# Substitutions in a minibinder against a yippee-like protein

The target is a eukaryotic yippee-like protein: MEDLVGPRLYSCFNCRNHVSLHDDIISKAFQGRNGRAFLFSHAMNISVGPKEDRHLITGLHTVADIYCGDCREVLGWKYVRAYEASQKYKEGKFIFEKAKIVKENW

The starting design is a 72-residue minibinder: MSRVARILLRLFLKKGYSEKQFYETLKWLDKKYGLSEETIKIGVPNNPPEYMAAFKNFMKLFKEFEKEKANQ

Predicted complex (target, then binder):
């Protein structure tokens, strides 16, 4: 029984590749391009795209899109650097857009 | 209008600026940085400290816009 209970997962919407864990959620309060987005401390089975600077309303950030490692669907972005002190808590963290992930093993 | 945009407008008006100035600033932000009424919400979590961080930066950008106009 216990050996069959794994962690609660999120998977790529398109191909069901496992990309993050429910337990790694830092915040569910974010917004992405396609609705709600979740901030995660870790990601798995993803590729990090080119770094780019974005002028967000909260200040300048360096971000990189993140892609599903299997199907290459864009799933969100990584915060590489935040230039405002109040935003530094995002550095090294991952946004997954809720519309791009599905619950698995719940 | 997004919740972020509504909050920014309210705070901007409370500072004594006009609604016309607000929308002119947004048009400039959209052209310069891609920050439209619909995209301004991206990456802003729903909490008061983050809205105040957005407003602080919005005011810095507004002052930049005003300087650009004065230099024309």
């Amino acid at each position: 029984m216990e050996d069959l209970v794994g962690p609660r997962l999120y998977s790529c919407f398109n191909c069901r590749n496992h990309v993050s864990l429910h337990d790694d959620i830092i915040s569910k309060a974010f917004q992405g391009r396609n609705g709600r987005a979740f901030l995660f401390s870790h990601a798995m089975n993803i590729s990090v795209g080119p770094k780019e600077d974005r002028h967000l309303i909260t200040g300048l950030h360096t971000v990189a899109d993140i892609y599903c490692g299997d199907c290459r669907e864009v799933l969100g972005w990584k915060y590489v650097r935040a230039y405002e002190a109040s935003q530094k808590y995002k550095e090294g963290k991952f946004i997954f857009e809720k519309a791009k992930i599905v619950k698995e093993n719940w | 209008m997004s919740r972020v945009a509504r909050i920014l407008l309210r705070l901007f008006l409370k500072k004594g600026y006009s609604e016309k100035q607000f929308y002119e600033t947004l048009k400039w932000l959209d052209k310069k940085y891609g920050l439209s009424e619909e995209t301004i919400k991206i990456g802003v979590p729903n909490n008061p400290p983050e809205y105040m961080a957005a407003f602080k930066n919005f005011m810095k950008l507004f002052k930049e816009f005003e300087k650009e106009k004065a230099n024309q």

Its three helices and one loop all meet the target. Binder L8, L35, I40, A54, N57 and F58 gather around target I57, while the loop makes backbone hydrogen bonds with target A29 and Q31.

All structures and outcomes here are computed, not measured. Each step alters the template, meaning the best design so far, and substituted positions always belong to the binder.

## Step 1

Problem: E50, in helix 3, hydrogen-bonds to target Q87 and Y89 and forms a salt bridge with target K90. What verdict would you give E to D at position 50?

Solution: Very unfavourable; predicted binding drops sharply, and the variant cannot be placed reliably. Aspartate keeps the charge but is one carbon shorter, probably too short to reach all three partners.

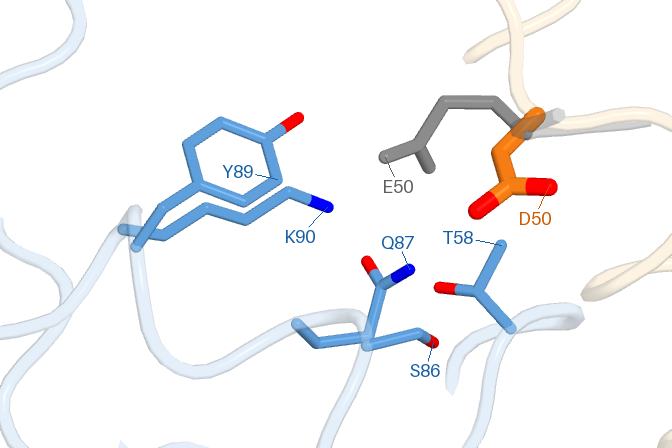
E to D at position 50, overlaid on the template's pose near target Q87, Y89 and K90, with the old side chain gray, the new one orange and target residues blue. Each close-up shows one of several predicted models, with close polar atoms joined by dashes; the text counts only contacts that most of the models share.

## Step 2

Problem: Loop residue N46 makes a backbone hydrogen bond with target A29. With N to M at position 46, does the binder hold on more tightly?

Solution: Seemingly not; its predicted grip stays similar, so the template stands. M46 keeps the bond, which needs no particular side chain, and adds contact with target Q31 to no evident benefit.

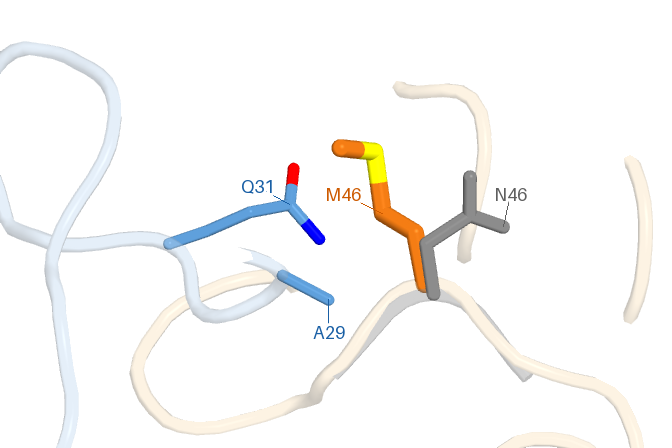
N to M at position 46, with target A29 and Q31.

## Step 3

Problem: N57, in helix 3, rests against target I57 and T58 and hydrogen-bonds to the backbone of the former. Would N to E at position 57 improve on the template?

Solution: No, it is a major predicted setback, with no dependable pose. Glutamate lacks asparagine's side-chain hydrogen-bond donor and may force a charge into a snug site.

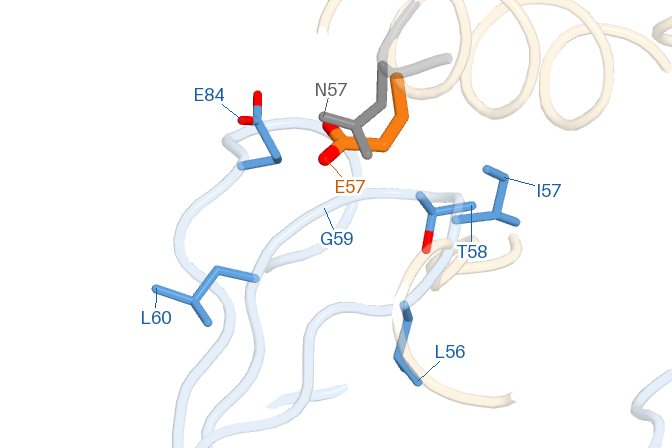
N to E at position 57, overlaid on the template's pose near target L56, I57 and T58.

## Step 4

Problem: A54, in helix 3, touches target I57. Does A to E at position 54 reduce binding?

Solution: Yes, predicted binding falls steeply, and the binder's placement becomes uncertain. A larger, charged side chain probably fits badly against the hydrophobic isoleucine.

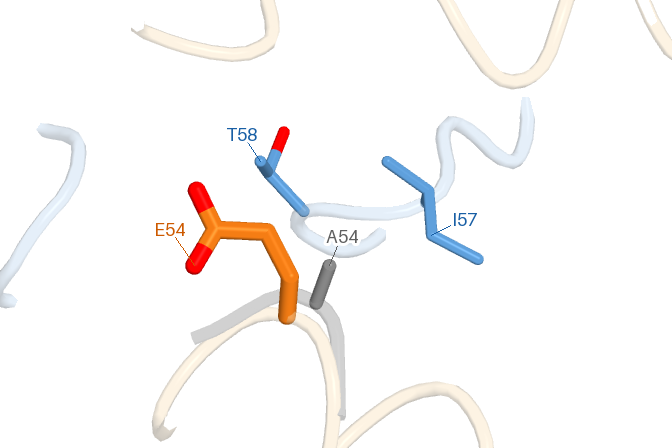
A to E at position 54, with target I57 and T58.

## Step 5

Problem: N46 bonds to target A29 through its backbone. True or false: N to D at position 46 would favour binding.

Solution: True, as predicted, and this variant becomes the template. D46 makes the same bond, so the contacts do not explain the gain. The added charge may help, given that neutral methionine made little difference.

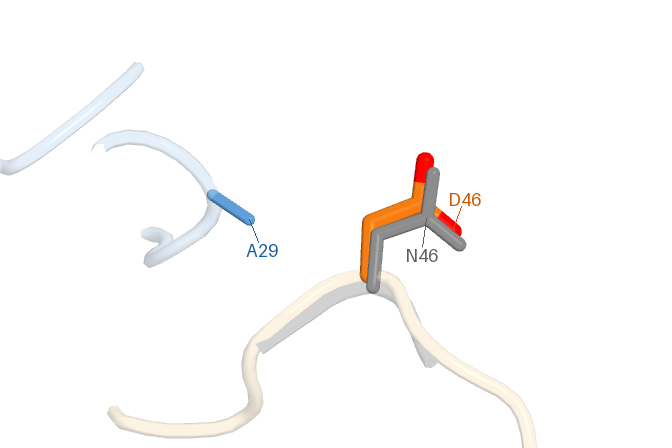
N to D at position 46, with target A29.

## Step 6

Problem: In the loop, I42 lies against target R33 and W77, while the G43 backbone hydrogen-bonds to target Q31 and K90. How does I to D at position 42, together with G to I at position 43, look for binding?

Solution: Very poor; predicted binding deteriorates badly, and no trustworthy pose emerges. Aspartate removes hydrophobic surface and isoleucine may crowd the loop, but this step cannot separate their effects.

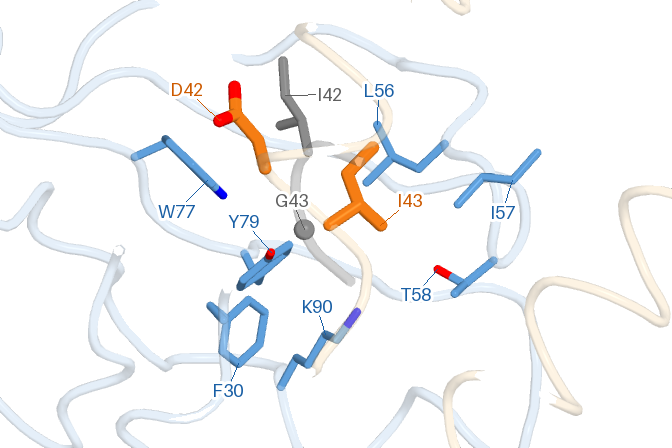
I to D at position 42 and G to I at position 43, with target F30, W77, Y79 and K90.

## Step 7

Problem: L8, in helix 1, touches target I57, whose backbone hydrogen-bonds with binder N57. What verdict would you give L to M at position 8 plus N to L at position 57?

Solution: Strongly unfavourable; predicted binding goes down, leaving the pose in doubt. Leucine's side chain cannot hydrogen-bond, a plausible cause, though the methionine may share the blame.

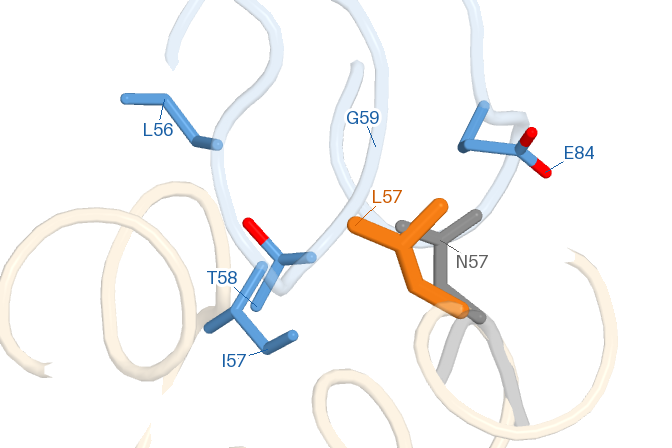
N to L at position 57, overlaid on the template's pose near target L56, I57 and T58.

## Step 8

Problem: I42 contacts target R33 and W77. Does I to E at position 42 give a tighter hold?

Solution: Seemingly not; the predicted grip loosens greatly. E42 still touches target R33, but forms no salt bridge and loses target W77. Hydrophobic contact with the tryptophan appears more valuable than an opposite charge beside the arginine.

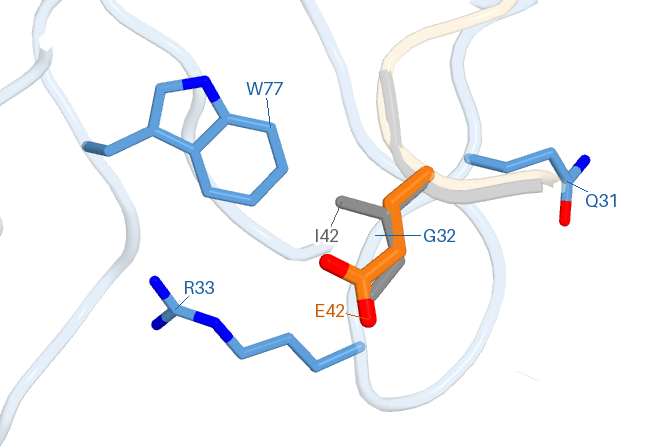
I to E at position 42, with target R33 and W77.

## Step 9

Problem: P49, in helix 3, has no consistent contact with the target. Would swapping the template for the variant with P to A at position 49 improve our hit?

Solution: Yes, it is a predicted improvement and is carried forward. A49 also makes no lasting contact, so the interface offers no explanation. Alanine may let the start of the helix settle more comfortably.

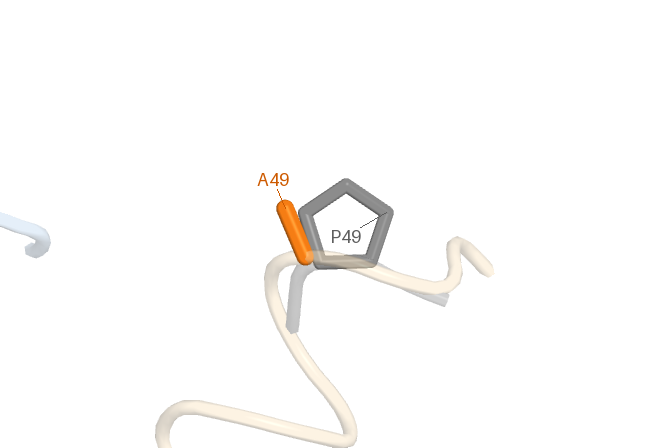
P to A at position 49, with no target residue near enough to draw.

## Step 10

Problem: Loop residue P45 sits against target A29 and F30, and A54 against target I57. Does combining P to M at position 45 with A to F at position 54 reduce binding?

Solution: Yes, it reduces predicted binding. M45 keeps both contacts, F54 and E50 add target T58, and V44 gains a backbone bond with target Q31. However, L35 loses target I57 and E50 loses target Y89. The added bulk may shift the binder, though neither substitution is tested alone.

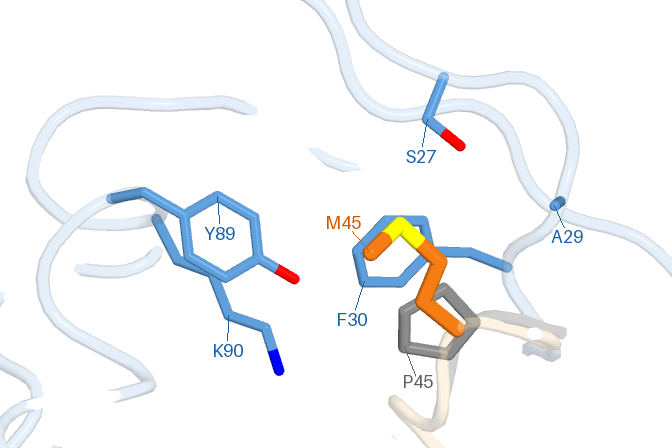
P to M at position 45, with target A29, F30, Y89 and K90.

## Step 11

Problem: In the loop, L35 touches target H55, L56 and I57, and P45 touches target A29 and F30. True or false: L to I at position 35 with P to G at position 45 would favour binding.

Solution: True by the prediction, and both substitutions enter the template. I35 keeps target H55 and I57, while G45 only grazes its neighbours. V44 gains a backbone bond with target Q31 and D46 closes against target A29, although E50 loses some packing on target Y89. A more flexible loop may fit better, but this step alone credits neither substitution.

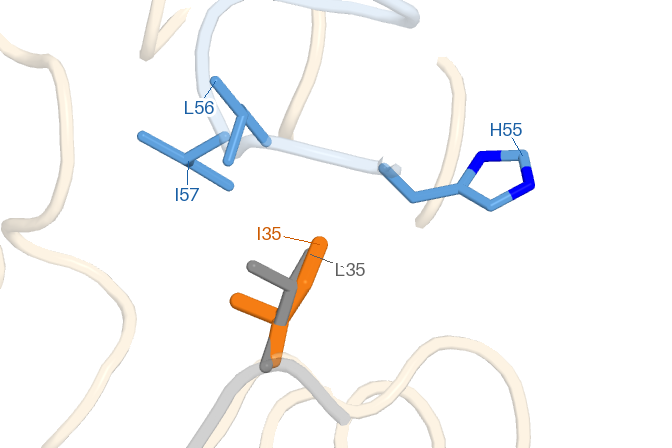
L to I at position 35, with target H55, L56 and I57.

## Step 12

Problem: I35 leans on target H55 and I57. How does I to A at position 35 look for binding?

Solution: Poor; predicted binding deteriorates sharply. A35 keeps no stable contact with the target, presumably because a methyl group cannot span the gap.

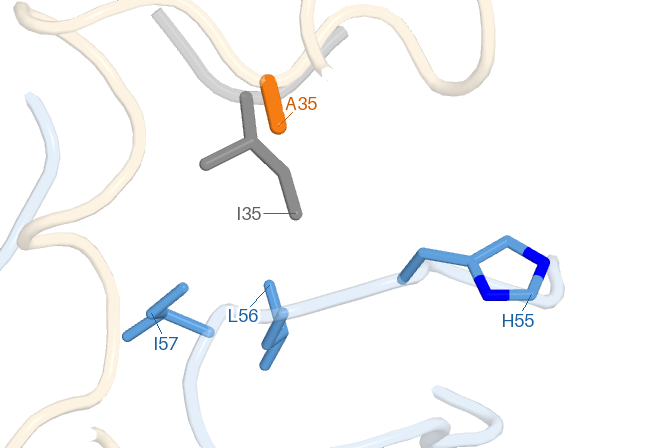
I to A at position 35, with target H55, L56 and I57.

## Step 13

Problem: I35 again starts against target H55 and I57. What verdict would you give I to L at position 35?

Solution: Neutral; predicted binding is about flat, and the template keeps isoleucine. L35 adds target L56, and the G43 backbone gains a bond to target Y79. Since either branched side chain serves, the gain in step 11 probably comes from G45.

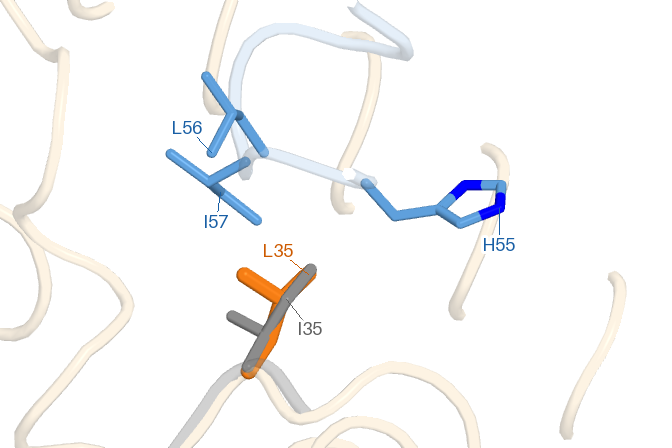
I to L at position 35, with target H55, L56 and I57.

## Step 14

Problem: N57 now hydrogen-bonds to the backbone of target L56 and I57, and K60, also in helix 3, forms a salt bridge with target E84. Does N to F at position 57 with K to R at position 60 tighten the hold?

Solution: Seemingly not; the predicted grip loosens. R60 preserves the salt bridge, while F57 touches target I57, T58 and G59 but makes neither hydrogen bond. Losing those bonds is the likelier cause, although the substitutions are not tested separately.

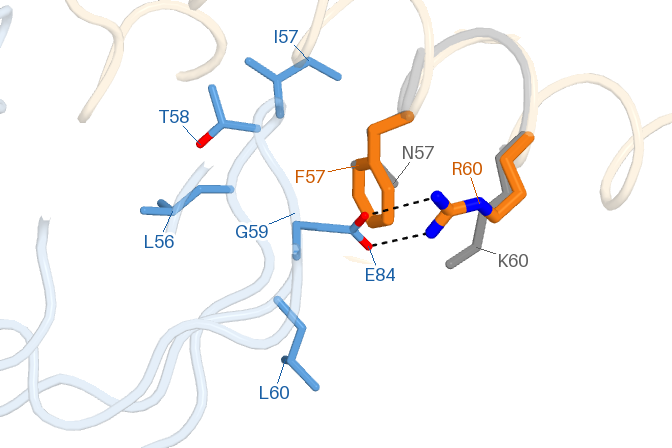
N to F at position 57 and K to R at position 60, with target L56, I57, T58, G59 and E84.

## Step 15

Problem: The G43 backbone bonds to target Q31 and K90. Would G to F at position 43 improve on the template?

Solution: No, it is a large predicted setback. F43 keeps the bond to target Q31, trades target K90 for Y79, and touches target R54, L56 and W77. Binder I42 shifts toward target G32 and loses target W77, while V44 and A53 meet target T58. Despite the extra contacts, the ring seems to push the loop out of place.

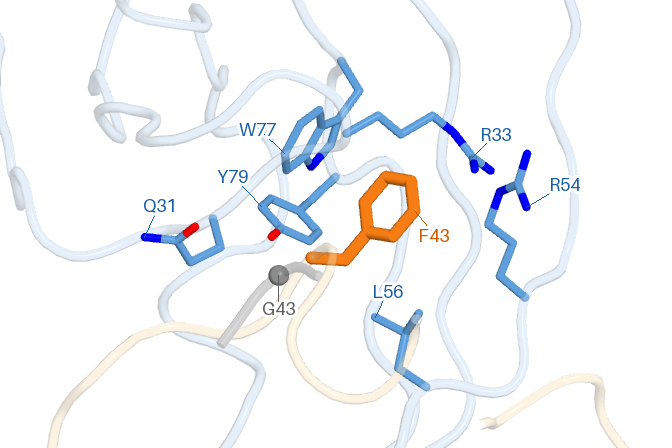
G to F at position 43, with target Q31, R54, L56, W77 and Y79.

## Step 16

Problem: L8 rests on target I57. Does L to F at position 8 reduce binding?

Solution: Yes, predicted binding falls a long way. F8 still touches target I57, but binder N57 loses its bond to the backbone of target L56. The larger ring may disturb the close fit around the isoleucine.

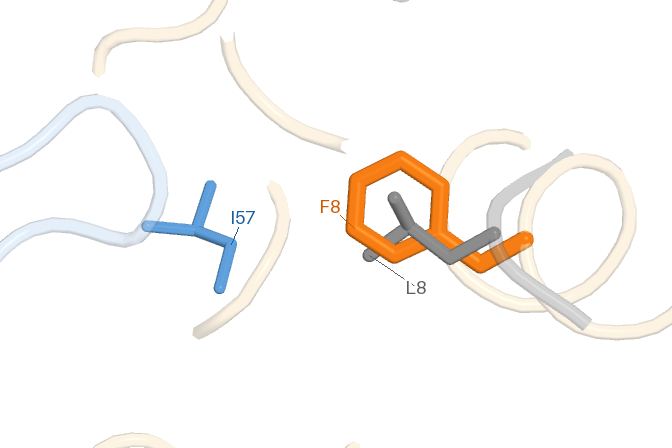
L to F at position 8, with target I57.

## What this target wants

The best design comes from step 11: MSRVARILLRLFLKKGYSEKQFYETLKWLDKKYGISEETIKIGVGDNPAEYMAAFKNFMKLFKEFEKEKANQ

It carries I35, G45, D46 and A49, and is predicted to bind far better than the start, with a confidently modelled interface.

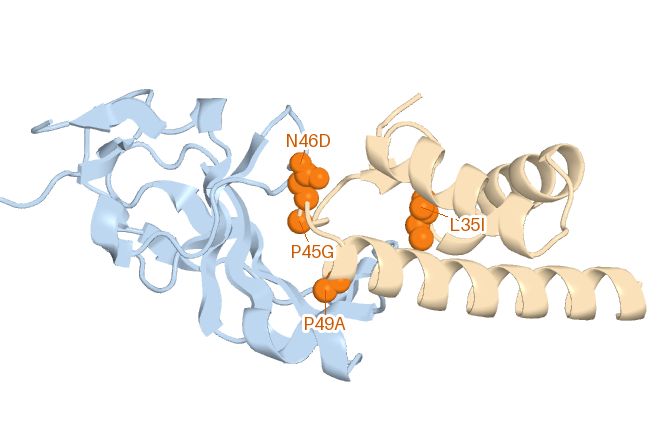
The final complex, with the target pale blue, the binder pale orange and the side chains that differ from the start as orange spheres.

The predictions favour a fitted hydrophobic pocket around target I57, with leucine at binder position 8, isoleucine or leucine at 35 and alanine at 54, alongside the untested I40 and F58. They also favour asparagine at 57 to bond with the target backbone, and glutamate at 50 to reach target Q87, Y89 and K90. Either lysine or arginine at 60 pairs with target E84.

In the loop, they favour hydrophobic I42 against target W77, glycine at 43 and probably 45, and aspartate at 46, with backbone bonds to target Q31 and A29. Just off the interface, alanine is preferred to proline at 49.

The substitutions to avoid, on these predictions, are those that put acidic side chains at 42, 54 or 57, aromatic bulk at 8 or 43, or shorter side chains at 35 or 50.